Biochemist: This site mixes exposed aromatic rings with acids and amides, so a binder must cover greasy patches without stranding polar groups. The target is a class I SAM-dependent methyltransferase from Pseudomonadota, and the binder is an 87-residue minibinder.

Target: MDTKDVTEANREAWEEAAPRHAAQNQKNLVTSFRDPAFSLLEDIEVVRLKAIGIEGKDVAQVCCNNGRELICVKRMGAARCVGFDGAQGFVDQARELAEAAQADCEFVCTNIYDMDPAHQGCFDVVVITIGVISWMPDLQAFFDILGNLLRPGGVLFIHEHHPILEMMKPGDPDDPVEFELSYFDKNPYVETGGLDYYSGETYDAKPATSFLHTMAEVIMAGLQTGMAVEHFEERPQHISNTWWNVEKQIDGFPMSYTLILRKQG

Starting binder: SSQLEEQIEEVEEAIEELEELRESVDEDEAEELSEFIEFLKEYLEVLEDILDGDGKANYSSRIARRQQNQLFNETMIIARNYLEKFQ

Here is the predicted structure of the unmutated complex.
Amino acid sequence: MDTKDVTEANREAWEEAAPRHAAQNQKNLVTSFRDPAFSLLEDIEVVRLKAIGIEGKDVAQVCCNNGRELICVKRMGAARCVGFDGAQGFVDQARELAEAAQADCEFVCTNIYDMDPAHQGCFDVVVITIGVISWMPDLQAFFDILGNLLRPGGVLFIHEHHPILEMMKPGDPDDPVEFELSYFDKNPYVETGGLDYYSGETYDAKPATSFLHTMAEVIMAGLQTGMAVEHFEERPQHISNTWWNVEKQIDGFPMSYTLILRKQG
Amino acid sequence: SSQLEEQIEEVEEAIEELEELRESVDEDEAEELSEFIEFLKEYLEVLEDILDGDGKANYSSRIARRQQNQLFNETMIIARNYLEKFQ
């Protein structure tokens, strides 16, 4: 299965989910973002963005979903903020949230692997948050695109769940801790279980495919793009509760990380 | 089952705290809180239905877990924001 087939199938699955997400929480987010003090950034994200010196910077978020995080980055004092996502429904939600927030953010609906070259060299900071890297069938091409968005001396900031968790079976706190995949498994992981629990409906979802990219592969993809590691921190805190069994039952298991890569030149 | 039970408990606690807060704010703020409390009560019913029903099959997938947890986390951030705003 080639990269275009996989990324188009994933785009379709997320397009199917986006209206269901809007029915769930969009109204509440619109109301919340009218409050200029509202933010939903995690404390570690605020700490890292401040250390980067986000104020006055041009920022891109790649796979921005409904833009809620990027709007908060704009509120921290970022200058030009542009969000990229493959699902038009999420981009529409993002524009509505940005309007409610009175945040001058731009949103672009695009397959990330078809990024318009006009965006190259336009950003001081590129942000990747939880639930992005595992969707990318060609990790090196993805990192090359991220690097191309950056000006010389710009940074890529990543806050993600630790890839070692991909080998673990997801579970609730009392579920057994079990291995499900080899950490080095290169086979695509295909799911059809649906993306919406708020409506209470069960439906046959379009397939969504994810990939295990090891921590070494992520770091090396950044280095091979011509970036250098400026900051890397592994953390014992889970950020999505998908592997709550692991976090609850295994003390000191690496659950998440932050990574800052600096573009040379 | 423990994750959904924990989430249900947290939503129930939020409803109780927001209902108490509603008694101490002005009429416009109380109306806004009432709309959010009504949403939380509907959301609680959905979580309870997932816990008791066929929705558990979808809950076992990584994608579905991630999305449900994202919705829960966003909802609780909104609730916490209301509680902090009026204290």

Structural biologist: All the structures and binding changes here are computed, and none is confirmed by measurement. Each variant is compared with the reference, the best design so far.

Biochemist: What does R62Y do to affinity?

Structural biologist: It lowers predicted affinity. On binder helix 3, Arg62 forms salt bridges with the target's Glu166 and Glu180 and hydrogen bonds to the backbone of Glu166 and Met168. Tyrosine reaches target Trp135 but gives up that network, which probably needs the positive charge.

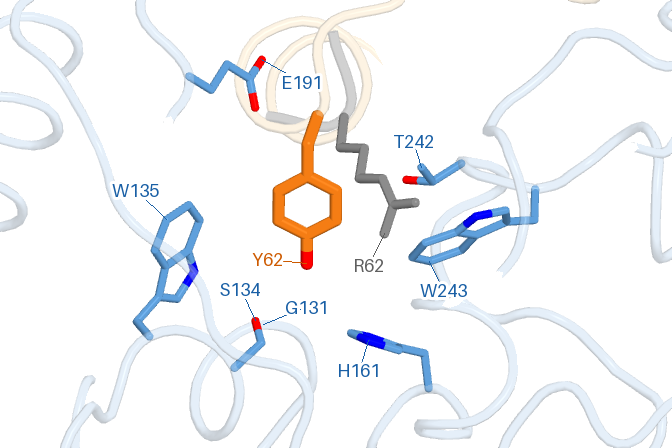
R62Y, with the old side chain gray, the new one orange, and target residues including Trp135, Glu191 and Trp243 blue. Each close-up shows one of several predicted models, with close polar atoms joined by dashes; the description keeps to bonds found in a majority of the models.

Biochemist: How does N73T compare with the reference?

Structural biologist: It probably matches it. Asn73, on helix 3, only grazes the target's Ile239 and Asn241, and threonine makes no lasting contact, so little seems to be at stake.

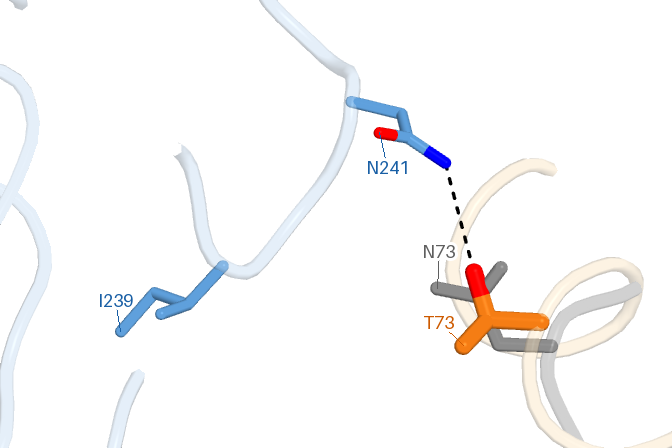
N73T beside target Ile239 and Asn241.

Biochemist: Would you expect N81V to help engagement?

Structural biologist: No, it should hinder it severely. Asn81, late in helix 3, rests against the target's Phe38. With valine the complex cannot be modelled reliably, so the cause is uncertain, though beta-branched residues often suit helices poorly.

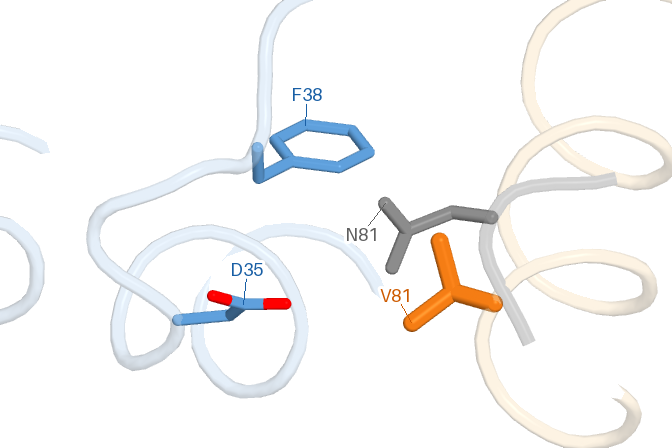
N81V beside target Asp35 and Phe38.

Biochemist: What is the outcome of I50M?

Structural biologist: A predicted improvement, making this the new reference. Both side chains reach from helix 2 to the target's Tyr197, and flexible methionine may fit the ring better. Binder Ser60 also gains a hydrogen bond to the backbone of target Gly193, but it does so in the neutral N73T variant too.

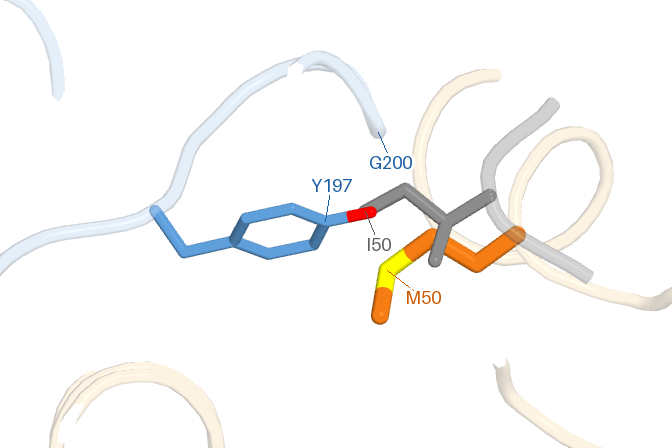
I50M beside target Tyr197 and Gly200.

Biochemist: How does S61T stack up?

Structural biologist: Roughly level in the prediction, so serine stays. Either loop residue touches the target's Glu191 and Gly193 and hydrogen bonds to the Gly194 backbone. The hydroxyl survives, and the extra methyl appears harmless.

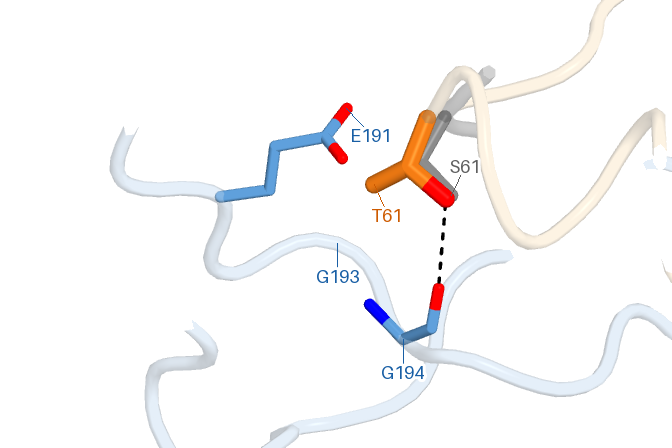
S61T beside target Glu191, Gly193 and Gly194.

Biochemist: Does F36W impair binding?

Structural biologist: Yes, it is predicted to impair it badly. Phe36, on helix 2, lies against the target's Asn28. Tryptophan yields no dependable model of the complex, so crowding by the larger ring is only a guess.

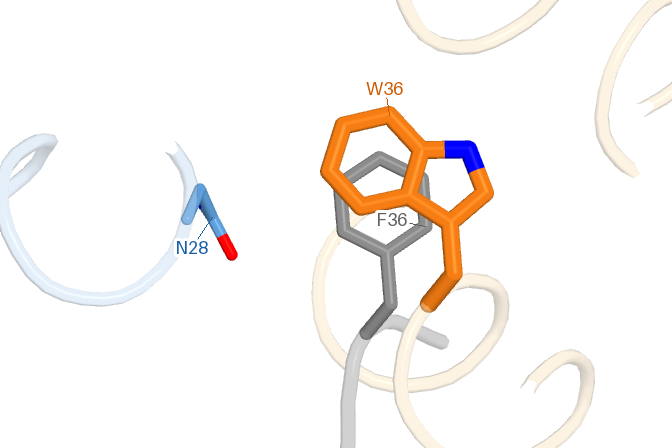
F36W beside target Asn28.

Biochemist: What does S60M do to affinity?

Structural biologist: Computed affinity falls sharply. Methionine reaches the target's Tyr197 but abandons the loop serine's hydrogen bond to the Gly193 backbone. Neighboring binder Ser61 also loses its bond to target Gly194. I infer that this close approach needs a small polar residue.

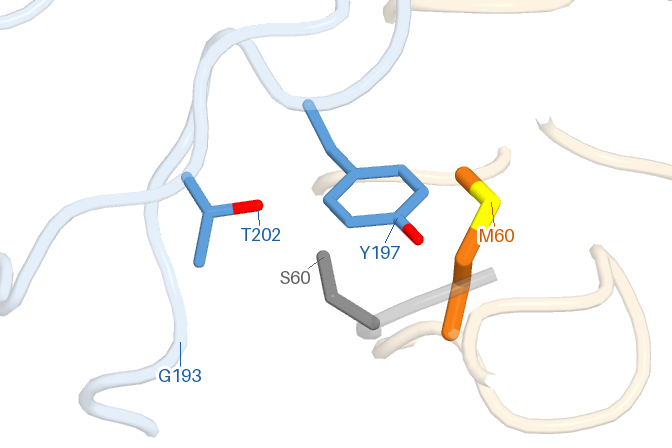
S60M beside target Gly193, Tyr197 and Thr202.

Biochemist: How would you evaluate Q3N?

Structural biologist: It probably performs like the reference, so it is not kept. The shorter amide on helix 1 still touches the target's Asp172 and Trp244. It loses a hydrogen bond to the Asn241 backbone, apparently at little cost.

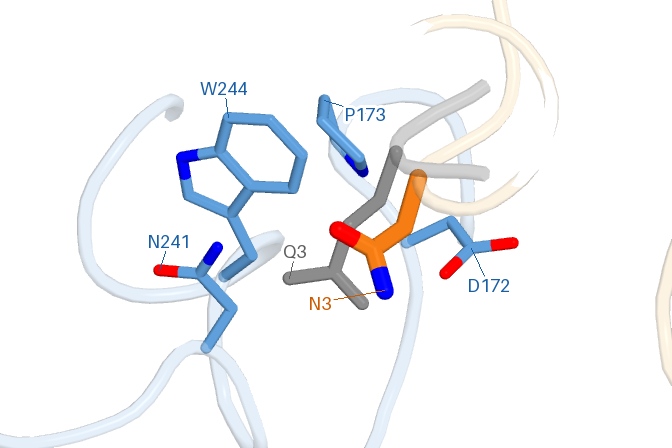
Q3N beside target Asp172, Asn241 and Trp244.

Biochemist: Should F39L help the binder engage?

Structural biologist: No, I expect a large setback. Phe39, on helix 2, covers the target's Gln24 and Asn28. Leucine leaves no trustworthy bound structure to inspect, but it may be a poor substitute for a flat ring against those amides.

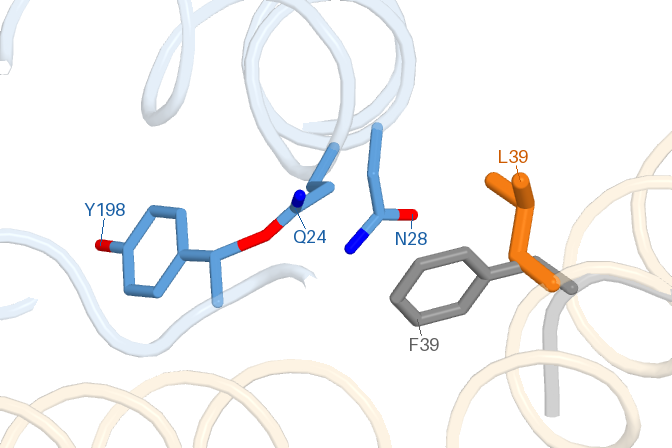
F39L beside target Gln24, Asn28 and Tyr198.

Biochemist: What comes of R66L?

Structural biologist: A reduction in predicted binding. On helix 3, a salt bridge with the target's Glu166 gives way to contact with its Trp14, and binder Ser61 loses its hold on target Gly193 and Gly194. Either the missing charge or the disturbed loop could be responsible.

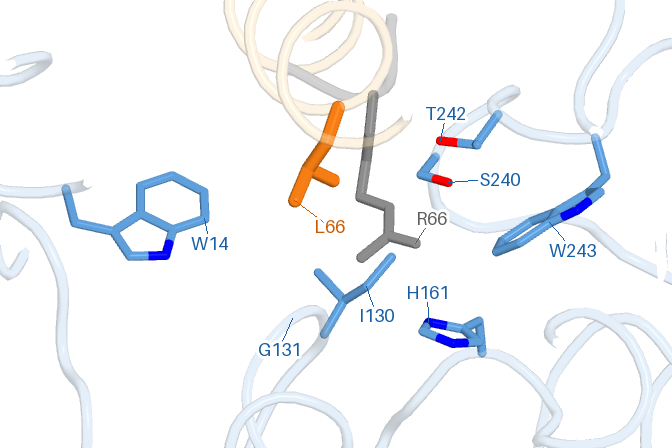
R66L beside target Trp14, Ser240 and Trp243.

Biochemist: Where does L71Y stand against the reference?

Structural biologist: Behind it, as modelled. Leu71, on helix 3, sits against the target's Gln24 and Asn25. Tyrosine adds a hydrogen bond to the Gln24 backbone and reaches target Tyr198, but binder Glu35 loses its salt bridge with target Lys27, and binder Asn69 its bond to target Asn241. The bulkier ring may unsettle the wider fit.

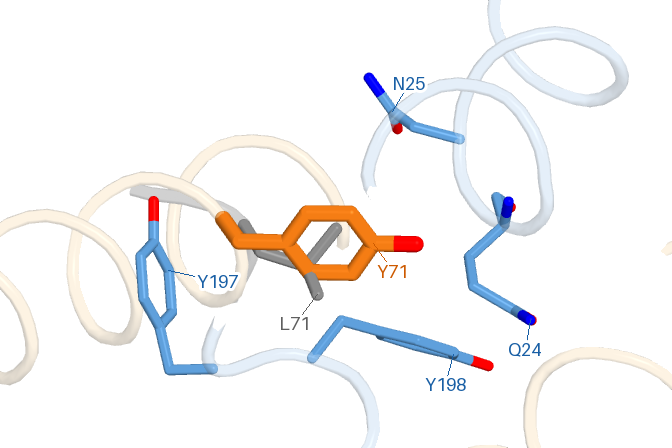
L71Y beside target Gln24, Asn25 and Tyr198.

Biochemist: Does F39Y weaken binding?

Structural biologist: No, predicted binding is left intact. The ring still covers the target's Gln24 and Asn28, and tyrosine adds hydrogen bonds to Asn25 and the Gln24 backbone. These may merely repay the cost of stripping water from the hydroxyl. Phenylalanine stays.

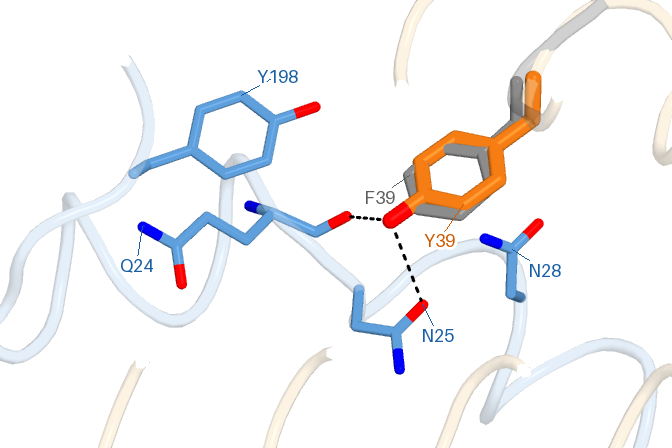
F39Y beside target Gln24, Asn25 and Asn28.

Biochemist: And what does F39M do to affinity?

Structural biologist: It is predicted to lower it. Methionine keeps contact with the target's Asn28 but loses Gln24, as does binder Leu71. Taken with leucine and tyrosine, this suggests that position 39 needs an aromatic ring, beyond simple hydrophobicity.

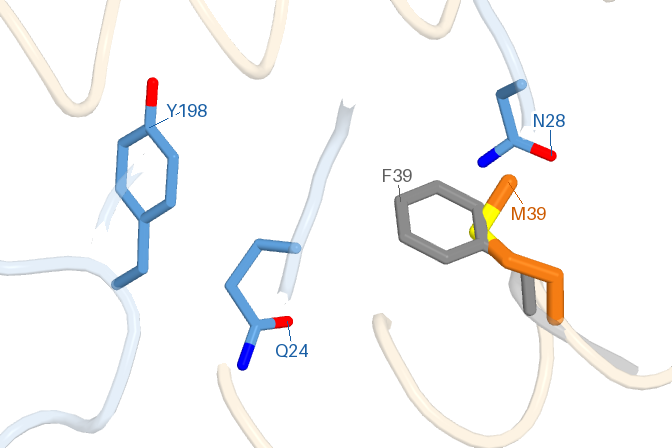
F39M beside target Gln24, Asn28 and Tyr198.

Biochemist: How does T75V measure up?

Structural biologist: It probably outperforms the reference, and so takes its place. Thr75, on helix 3, has no persistent target contact, and valine only brushes the target's Asn25. Binder Lys56 gains a salt bridge with target Asp174, but that also appears with the neutral F39Y. The contacts do not really explain this gain.

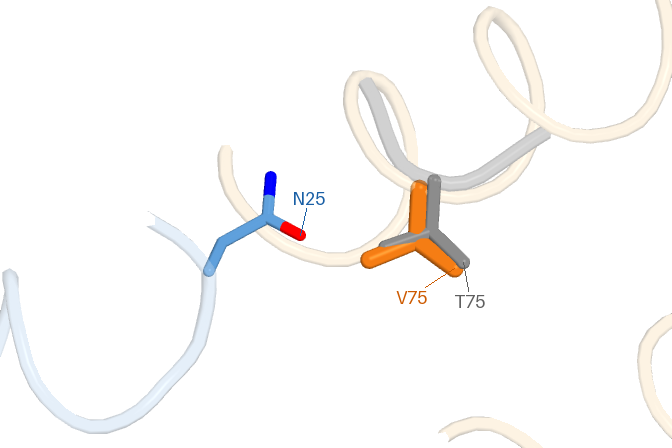
T75V beside target Asn25.

Biochemist: Would you expect N58L to help?

Structural biologist: No, it should hinder engagement. Asn58, in the binder's loop, just skims the target's Tyr197, while leucine makes no stable contact. Binder Arg66 also loses its bridge to target Glu166. Asparagine may help shape the loop, though the contacts cannot establish that.

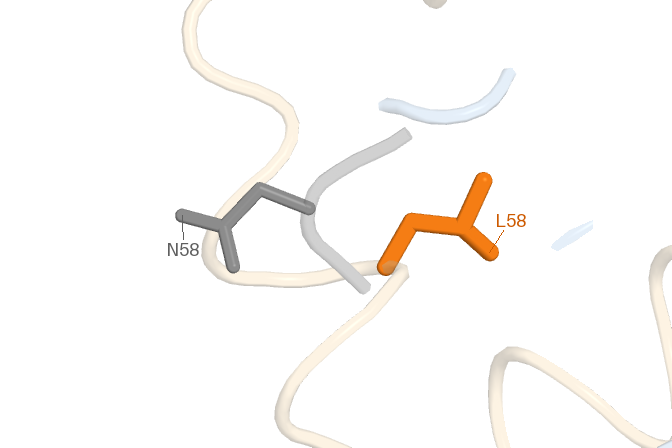
N58L, with the old binder laid onto the new pose and no target residue close enough to draw.

Biochemist: What is the binding outcome of I63T?

Structural biologist: An improvement in the prediction, and it is carried forward. At the start of helix 3, threonine keeps isoleucine's contacts with the target's Trp14, Trp135 and Leu195 and adds hydrogen bonds to Glu191 through both side chain and backbone. Binder Ser61 now bonds to that glutamate too. A methyl and a hydroxyl seem to suit a greasy pocket with an acid at its edge. The bridge from binder Arg66 to target Glu166 disappears here as well, so it is probably dispensable.

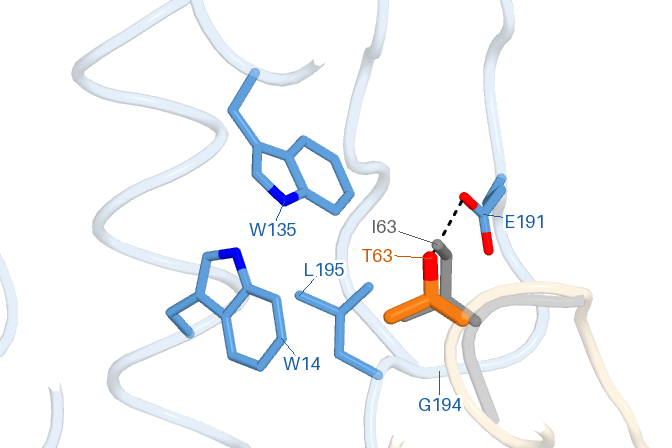
I63T beside target Trp14, Trp135, Glu191 and Leu195.

Biochemist: How does Y59E stack up?

Structural biologist: It is predicted to fall behind. Neither loop residue holds steady contact with the target, yet with glutamate, binder Met50 loses target Tyr197 and binder Ser60 loses target Gly193. Tyrosine may support the loop from within the binder.

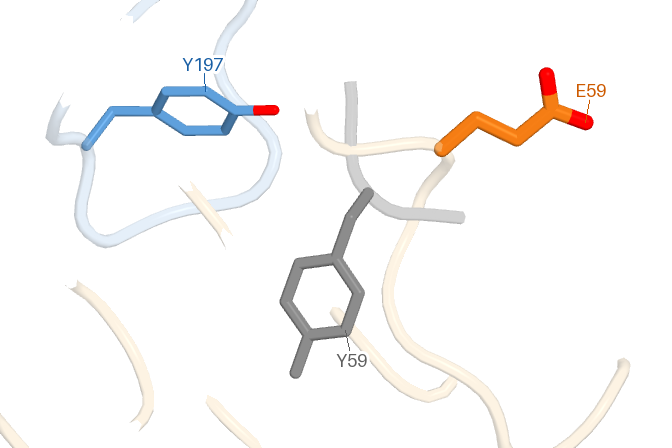
Y59E beside target Tyr197.

Biochemist: Which design is best overall?

Structural biologist: The one carrying I50M+I63T+T75V. It is predicted to bind far better than the starting design, and its interface is modelled with confidence.

Final binder: SSQLEEQIEEVEEAIEELEELRESVDEDEAEELSEFIEFLKEYLEVLEDMLDGDGKANYSSRTARRQQNQLFNEVMIIARNYLEKFQ

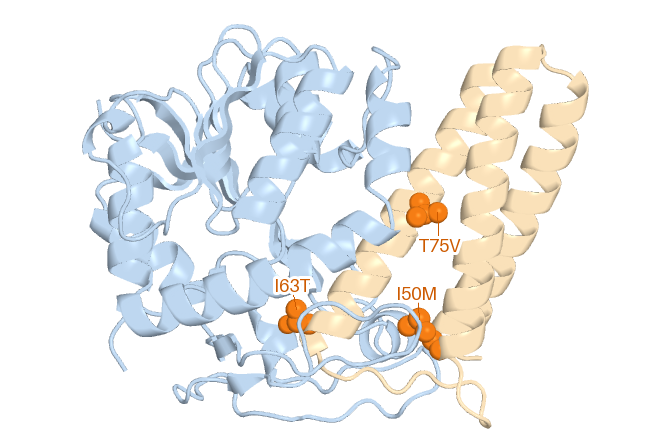
The whole final complex, with the target pale blue, the binder pale orange, and side chains that differ from the start as orange spheres.

Biochemist: So what does this target want from a binder?

Structural biologist: The predictions favor a polar core, with binder Arg62 meeting the target's Glu166 and Glu180, and small hydroxyl residues at binder positions 60, 61 and 63 bonding to the target's stretch from Glu191 to Gly194. On helix 2 they favor phenylalanine at 36 and phenylalanine or tyrosine at 39 against the target's amides, with methionine at 50 against its Tyr197. On helix 3 they favor Arg66, Leu71, Val75 and Asn81, the last against target Phe38.

They argue against extra bulk at binder positions 36, 60 and 71, losing the ring at 39, valine at 81, and trading the arginines for hydrophobic residues. Binder Asn58 and Tyr59 are best retained despite little direct contact, while positions 3 and 73 appear to tolerate conservative replacements.